# Side-chain changes in a minibinder against the Shiga toxin A subunit

Target, the Shiga toxin A subunit: MKLKYLPPLLLSLVSAPLFAAPDIVGECSKPGRSVDREMQIVMEHTLHIDMKQIDESKTKTEILSAQPAGELLISQLAQETYDSLTDKSKSSPESYKKLFSVNPPYNLVLRITYVNRDNKKNIFIASGLADKDECSVHFNGWLTEQREF

Starting minibinder: MKIIPHLPDGDDNPSPRQVDFFAYFIVNFVKVARAGKSKFTEEEAQAIADDFEKKHPDKLKEVLN

Folding the sequences together gives this model.
Amino acid sequence: MKLKYLPPLLLSLVSAPLFAAPDIVGECSKPGRSVDREMQIVMEHTLHIDMKQIDESKTKTEILSAQPAGELLISQLAQETYDSLTDKSKSSPESYKKLFSVNPPYNLVLRITYVNRDNKKNIFIASGLADKDECSVHFNGWLTEQREF
Amino acid sequence: MKIIPHLPDGDDNPSPRQVDFFAYFIVNFVKVARAGKSKFTEEEAQAIADDFEKKHPDKLKEVLN
């Protein structure tokens, strides 16, 4: 028997055809991940919403935009990272800029729908940076599209 | 329904770096609206961008670089 397809193993192949793997955009855009979590912090602490009313099983996210960070943003992240170091003697902003340039974070813009126990909906458009190592690189802000509670 | 953009801190005095990150969001949000991917019209999205530009002159131009 010759395997024209080594496929049974690759077929594990058998896994459902997901969107491209490894897909940091898809993984970091799921409910419960960084952008959703930051938006929930906003709802609780800035908008003063009682978060106990939210049915988390009904939270939905939609990817509106996912673009790799451009050179300006990478430079700002690199400088921010360098500035945060306790011991700066073995690094530079340029070394972090090179590091981030290899696997640039993605700037995500999501529509997030929250549903409460009365079937009322809040819809926000929120944005954050994510990379292959962390979904919580930076939270950029939000807009209110709809607010029913 | 008035749309109000919000920085992460909800603060009147955001850091210059936070302003830059929010500008990047605004630029991408305008692209989303122009593509018809949101309930916001292109005009509503442009109004948000214009309000940001008024508060932070030339910042959006810098980010579009």

All structures and binding effects described here were computed rather than measured and, however plausible, remain predictions.

1. The first mutant made the change F25I in the starting sequence, the initial working design. Phe25, in the binder's first helix, lay against target Val109, Ile125, Ser127, Gly141, Trp142 and Leu143. The mutant had a far lower predicted affinity and was dropped. It could not be placed reliably on the target, suggesting that a short, branched side chain could not replace the broad ring on these strands.

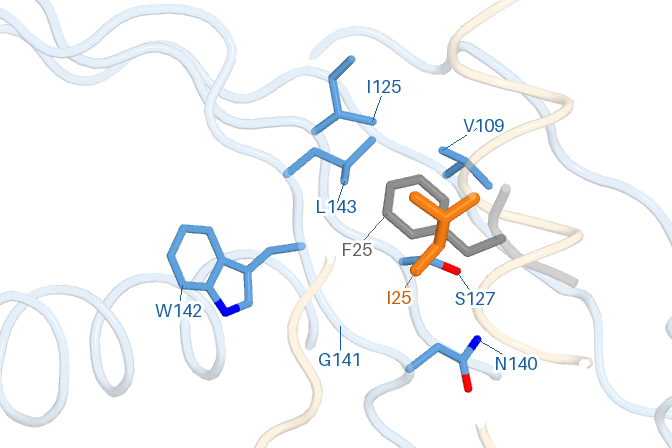
F25I, with the old side chain gray, the new one orange and target residues, including Val109, Ile125 and Leu143, blue. The close-ups each come from a single predicted structure, whose polar contacts are dashed; the text follows the consensus of the predictions, so the two can differ.

2. P5Y replaced a proline in the binder's strand that rested on target Leu143. In this binder, the change was predicted to make little difference to binding, and it was not kept. Tyr5 also rested on Leu143. Binder Ile4 gained a backbone hydrogen bond with target Thr144 while binder Tyr24 lost its contacts with target Gly70 and Asn107, shifts that may have offset each other.

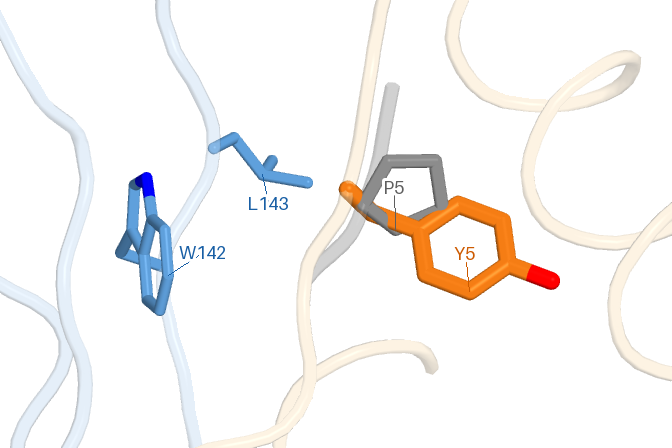
P5Y beside target Trp142 and Leu143, with the old binder laid onto the new pose.

3. Y24H altered a first-helix tyrosine that touched target Leu73 and Asn107 and hydrogen-bonded to the Gly70 backbone. When it was introduced, predicted binding improved greatly, and the mutant became the working design. His24 lay against target Leu72 and Leu73 and hydrogen-bonded to Gln76, which lost its bond to binder Asp20. The compact imidazole probably suited this target helix by combining a flat face for the leucines with a well-placed nitrogen for the glutamine.

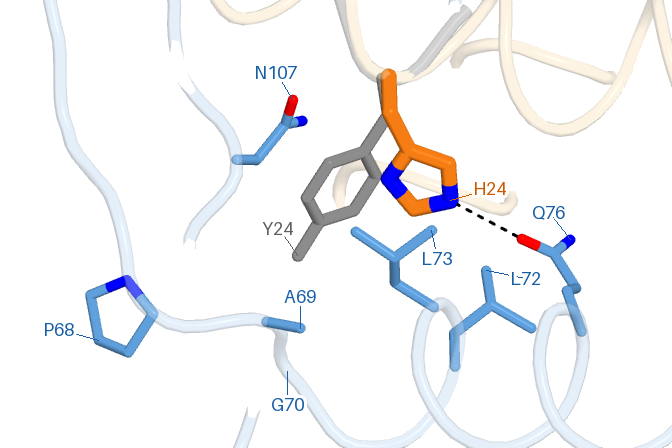
Y24H among target Gly70, Leu72, Leu73, Gln76 and Asn107.

4. F25Q/K39I changed both the ring lying across the target's strands and binder Lys39, a loop residue that touched target Glu145 and bonded to it through the backbone. Predicted affinity was far lower than for the working design, and neither change was kept. No reliable bound arrangement emerged. A polar amide was probably a poor match for the largely nonpolar site of Phe25, although the effect of K39I could not be separated.

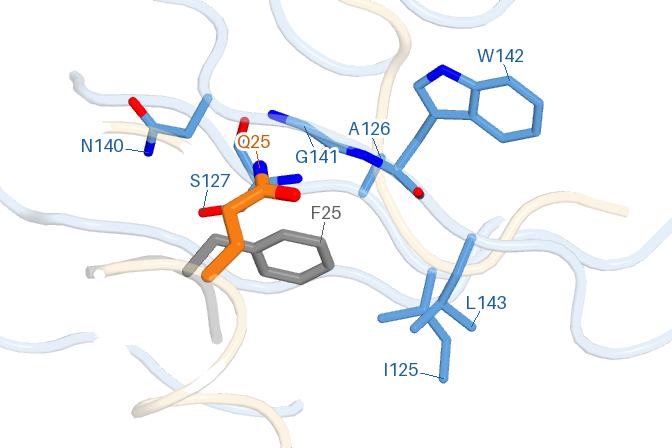
F25Q laid onto the earlier design's pose, near target Ile125, Ser127, Trp142 and Leu143.

5. H24R replaced the binder histidine that contacted target Leu72, Leu73 and Gln76. The change sharply reduced modelled binding, so histidine stayed. The mutant had no dependable pose from which to read contacts. A long, charged side chain may have been difficult to accommodate beside the leucines.

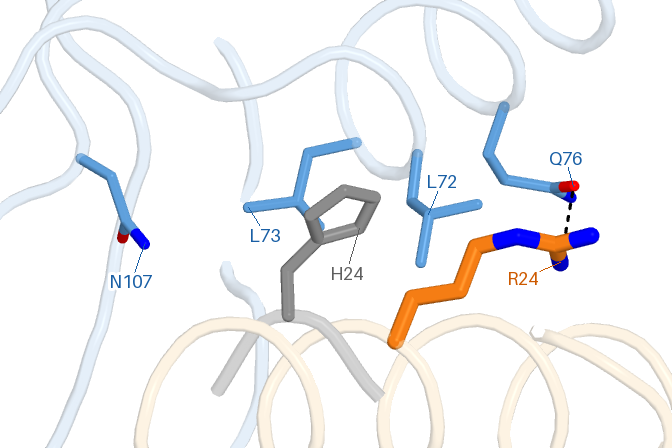
H24R with target Leu72, Leu73, Gln76 and Asn107.

6. H24Q/N28Q changed the same histidine together with binder Asn28, a helical turn away, which only grazed target Ser65, Gln67, Asn107 and Val109. With the pair in place, predicted binding was much weaker, and both were discarded. Gln28 hydrogen-bonded to Ser65 and packed against Asn107 and Val109, whereas Gln24 kept target Leu73 but lost Leu72 and the bond to Gln76. The losses at position 24 plausibly outweighed the gains, though neither change was tested alone.

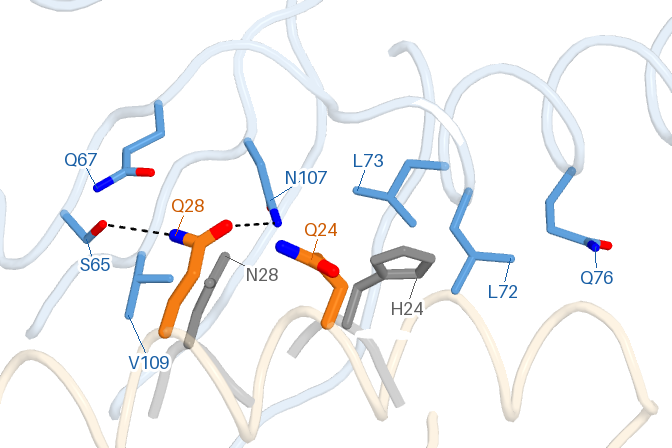
H24Q/N28Q with target Ser65, Leu72, Leu73, Gln76, Asn107 and Val109.

7. In H6N/F29Y, the original strand residue His6 touched target Trp142 and paired with its backbone, while Phe29 in the first helix lay on target Ile125 and Leu143. The mutant's computed affinity fell far below that of the working design, which was retained. Both new residues kept these contacts, and only the packing of binder Phe40 on Leu143 was lost, so the contacts did not readily explain the drop. Burying a hydroxyl among nonpolar side chains was one possible cost.

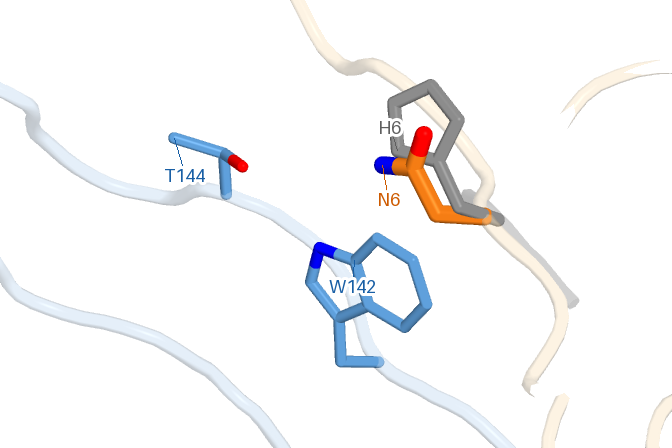
H6N beside target Trp142 and Thr144.

8. S38R lengthened a binder loop residue that had only marginal contact with target Arg111, Ile125 and Glu145. The change did not appreciably alter predicted binding and was set aside. Arg38 found no lasting partner, and gains elsewhere in the interface came with losses. The side chain probably stayed largely in solvent, where a charge would cost little.

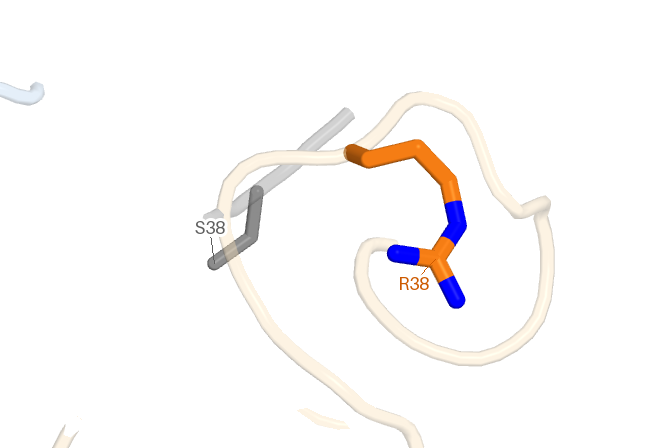
S38R with the old binder laid onto the new pose and no target residue near enough to be drawn.

9. F22L replaced a first-helix phenylalanine that covered target Gly141. When it entered the working design, predicted binding was greatly weakened, and Phe22 was retained. Leu22 merely brushed target Asn140. Glycine leaves the backbone of a strand exposed, and a flat ring could probably lie on that surface more closely than a branched side chain.

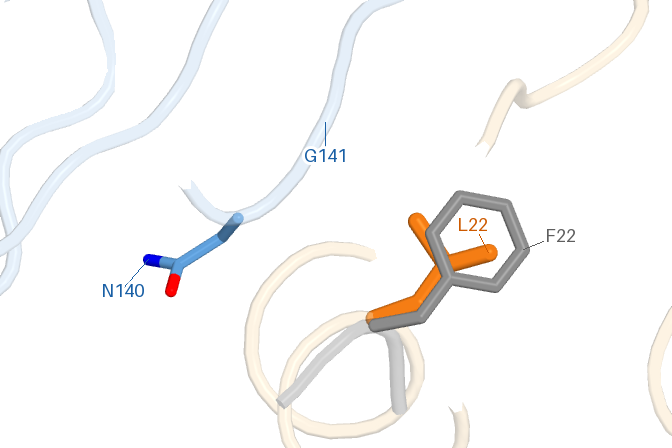
F22L beside target Asn140 and Gly141.

10. F29L/K37G removed the binder ring on target Ile125 and Leu143, along with a loop lysine whose backbone bonded to target Arg111. This mutant had a lower predicted affinity than the working design and was not carried forward. Leu29 scarcely reached the nonpolar pair, and Gly37 made no persistent contact. Thinner packing, a more flexible loop, or both may have been responsible.

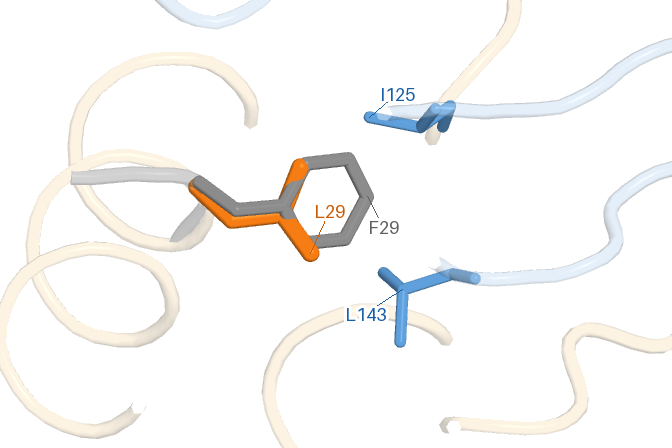
F29L near target Ile125 and Leu143, with the old binder laid onto the new pose.

11. H24Y/S38R restored tyrosine in place of the histidine bonded to target Gln76 and again replaced the lightly engaged loop serine. The pair strongly reduced computed binding and was dropped. Tyr24 touched target Leu72 and Leu73 but bonded to the Leu73 backbone instead of Gln76. Binder Arg38 now formed a salt bridge with target Glu62, touched Leu64 and bonded to the Ile63 backbone. Because S38R alone had been about neutral, losing histidine was the likely cause.

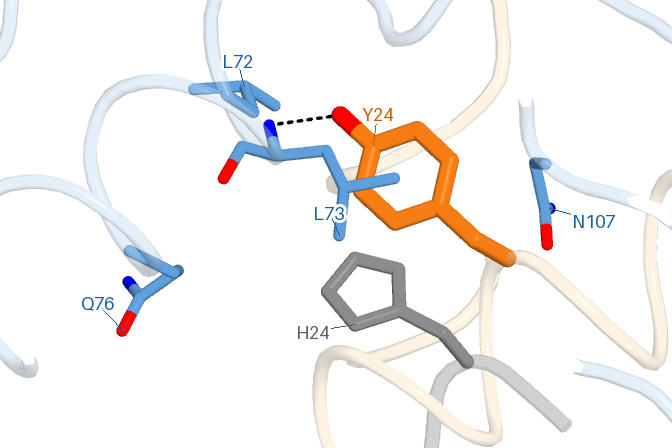
H24Y with target Leu72, Leu73, Gln76 and Asn107.

12. F22H exchanged the binder ring over target Gly141 for a smaller, polar one. Its introduction left predicted binding essentially unchanged, and the working design kept Phe22. His22 hydrogen-bonded to the backbone of target Asn140, while binder Phe21 lost contact with that residue. A planar ring with a polar bond apparently compensated for phenylalanine where leucine had not.

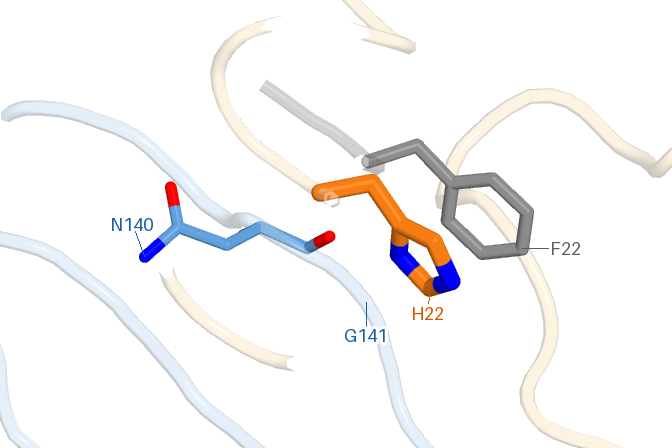
F22H beside target Asn140 and Gly141.

13. I3L/F40Y changed two binder loop residues: Ile3 skimmed target Leu143 and Thr144, and Phe40 rested on target Leu143 and Glu145. The mutant had a higher predicted affinity and became the working design. Leu3 and Tyr40 both packed against target Ile125 and Glu145, and Tyr40 hydrogen-bonded to target Arg111 and Glu145. Binder Ile4 and His6 also gained bonds to Thr144. The hydroxyl probably suited this charged rim of the nonpolar patch, but closer packing by leucine could also have contributed.

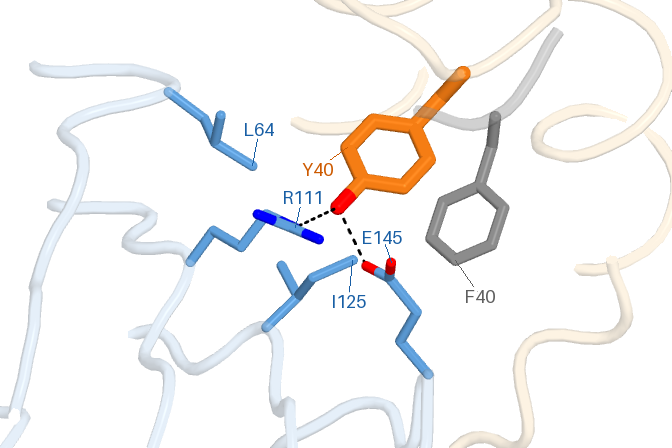
F40Y among target Leu64, Arg111, Ile125 and Glu145, with the old binder laid onto the new pose.

14. H24I put a nonpolar side chain in place of the histidine that met target Leu72, Leu73 and Gln76. In this binder, the change was predicted to reduce binding severely, and it was rejected. Ile24 kept both leucine contacts but could not bond to Gln76, and binder Phe21 and Phe25 lost some of their packing partners. Nonpolar contact alone appeared insufficient at this position.

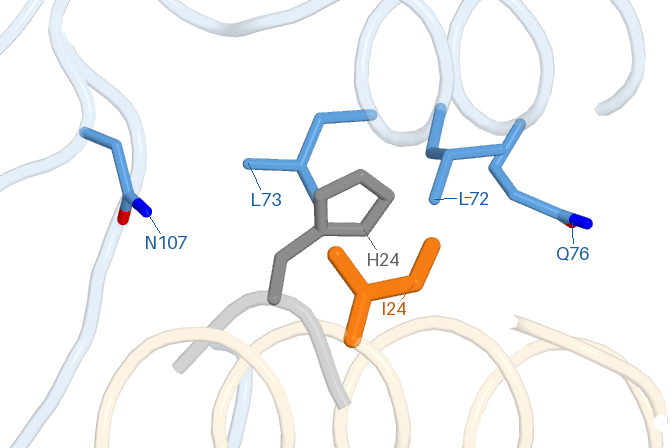
H24I with target Leu72, Leu73, Gln76 and Asn107.

15. L3E introduced an acid near the binder's amino terminus, where Leu3 lay against target Ile125 and Glu145. With this change, modelled binding was much weaker, so leucine remained. Glu3 hardly touched Glu145, and binder Ile4 and His6 lost their bonds to target Thr144. Repulsion between the carboxylates may have loosened the adjoining strand.

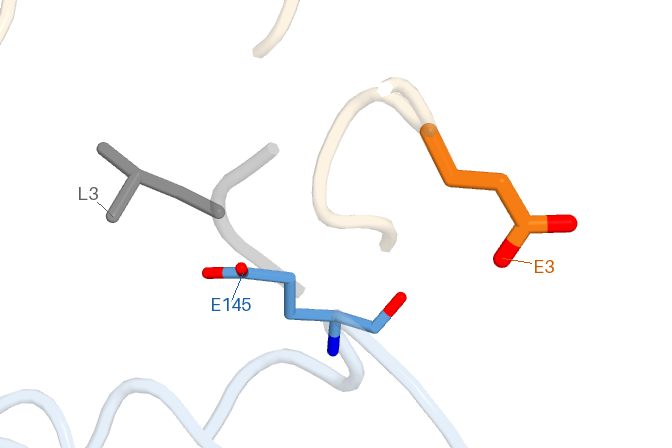
L3E near target Glu145, with the old binder laid onto the new pose.

16. P5Y/K39P replaced strand residue Pro5, now only lightly touching target Trp142 and Leu143, and loop residue Lys39, which formed a salt bridge with target Glu145 but sat near the like-charged Arg111. Predicted affinity was higher, and both changes entered the working design. Tyr5 remained peripheral, whereas Pro39 settled against target Leu64, as did binder Phe29 and Tyr40. Proline may have stiffened the loop and relieved repulsion. The neutral result for P5Y in an earlier background fitted this reading, although K39P was never tested alone.

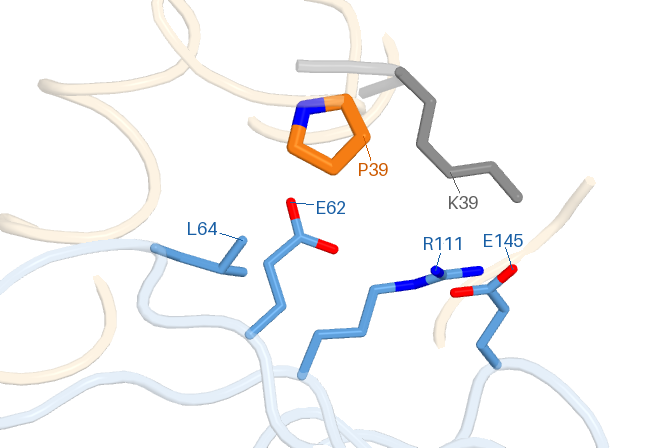
K39P among target Glu62, Leu64, Arg111 and Glu145.

17. F25L/V63Y changed binder Phe25, which spanned target Val109, Ile125 to Ser127 and Gly141 to Leu143, and third-helix Val63, which just reached target Leu72. Together they greatly reduced predicted binding and were discarded. Leu25 retained only Ser127 and Leu143, while Tyr63 packed against Leu72 and bonded to target Gln76. Binder His24 also lost contact with Leu72. Gains at the edge probably failed to offset reduced coverage at the centre, though either change could have contributed.

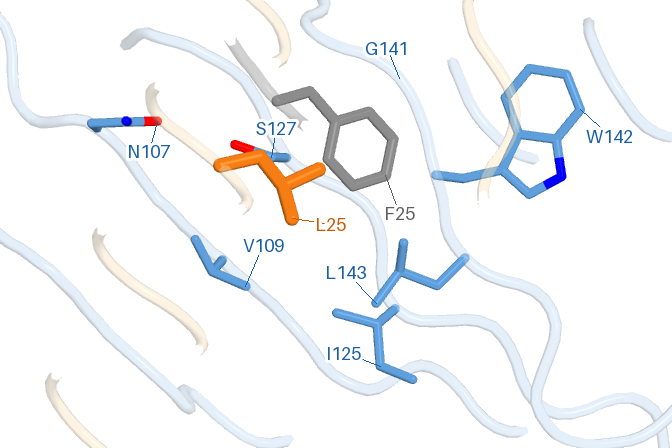
F25L with target Val109, Ile125, Ser127, Trp142 and Leu143.

18. F25I/F29L replaced that central ring and its helical neighbour Phe29, which touched target Leu64, Ile125 and Leu143. When both were introduced, predicted binding was far weaker, and the working design stood. Ile25 contacted only target Ser127, Asn140 and Gly141, Leu29 lost Leu64, and binder Tyr40 disengaged from target Arg111. The smaller side chains probably left the nonpolar patch underfilled, in line with F25I alone.

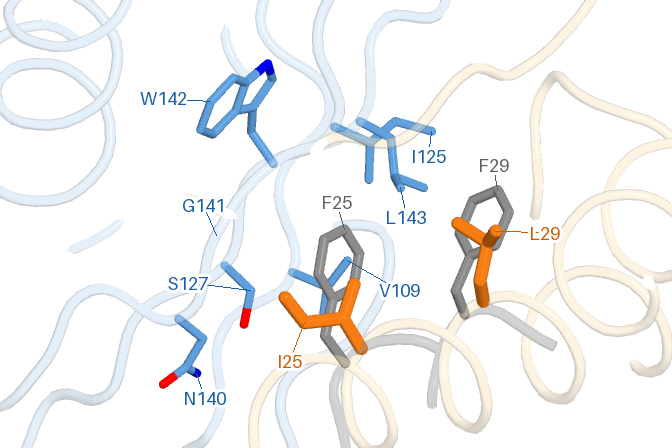
F25I/F29L with target Val109, Ile125, Ser127, Asn140, Gly141 and Leu143.

The best design overall was mutant 16, which carried I3L/P5Y/Y24H/K39P/F40Y. It was predicted to bind far better than the starting minibinder, and its interface was modelled with confidence.

Final sequence: MKLIYHLPDGDDNPSPRQVDFFAHFIVNFVKVARAGKSPYTEEEAQAIADDFEKKHPDKLKEVLN

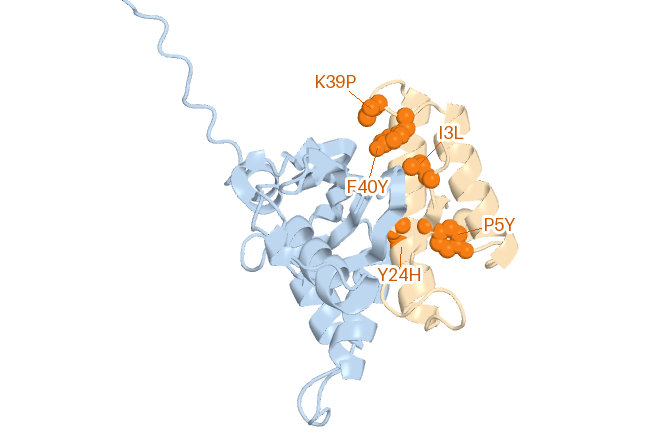
The final complex, with the target pale blue, the binder pale orange and side chains that differ from the start as orange spheres.

Overall, the predictions favored a binder helix presenting rings to the target. Phe25 covered the strand surface around target Val109, Ile125 and Leu143, and Phe29 extended that coverage to Leu64. Every mutant lacking either phenylalanine fared worse, although position 29 was never changed alone. Binder position 22 accepted phenylalanine or histidine near target Asn140 and Gly141. At position 24 the predictions favored histidine, the only residue tried there that both packed against target Leu72 and Leu73 and bonded to Gln76.

Around this core, binder Ile4 and His6 paired with the backbone of target Thr144 and Trp142. Binder Phe21 lay against the target helix and binder Arg17 formed a salt bridge with target Asp83, though neither was varied. The favored loops, obtained through paired changes, had nonpolar Leu3, Pro39 against target Leu64, and Tyr40 bridging target Arg111 and Glu145. The predictions disfavored aliphatic replacements for the helix rings, tyrosine or arginine at position 24, and an acid at position 3 beside target Glu145. Added contacts at the periphery did not rescue mutants that had lost His24 or Phe25.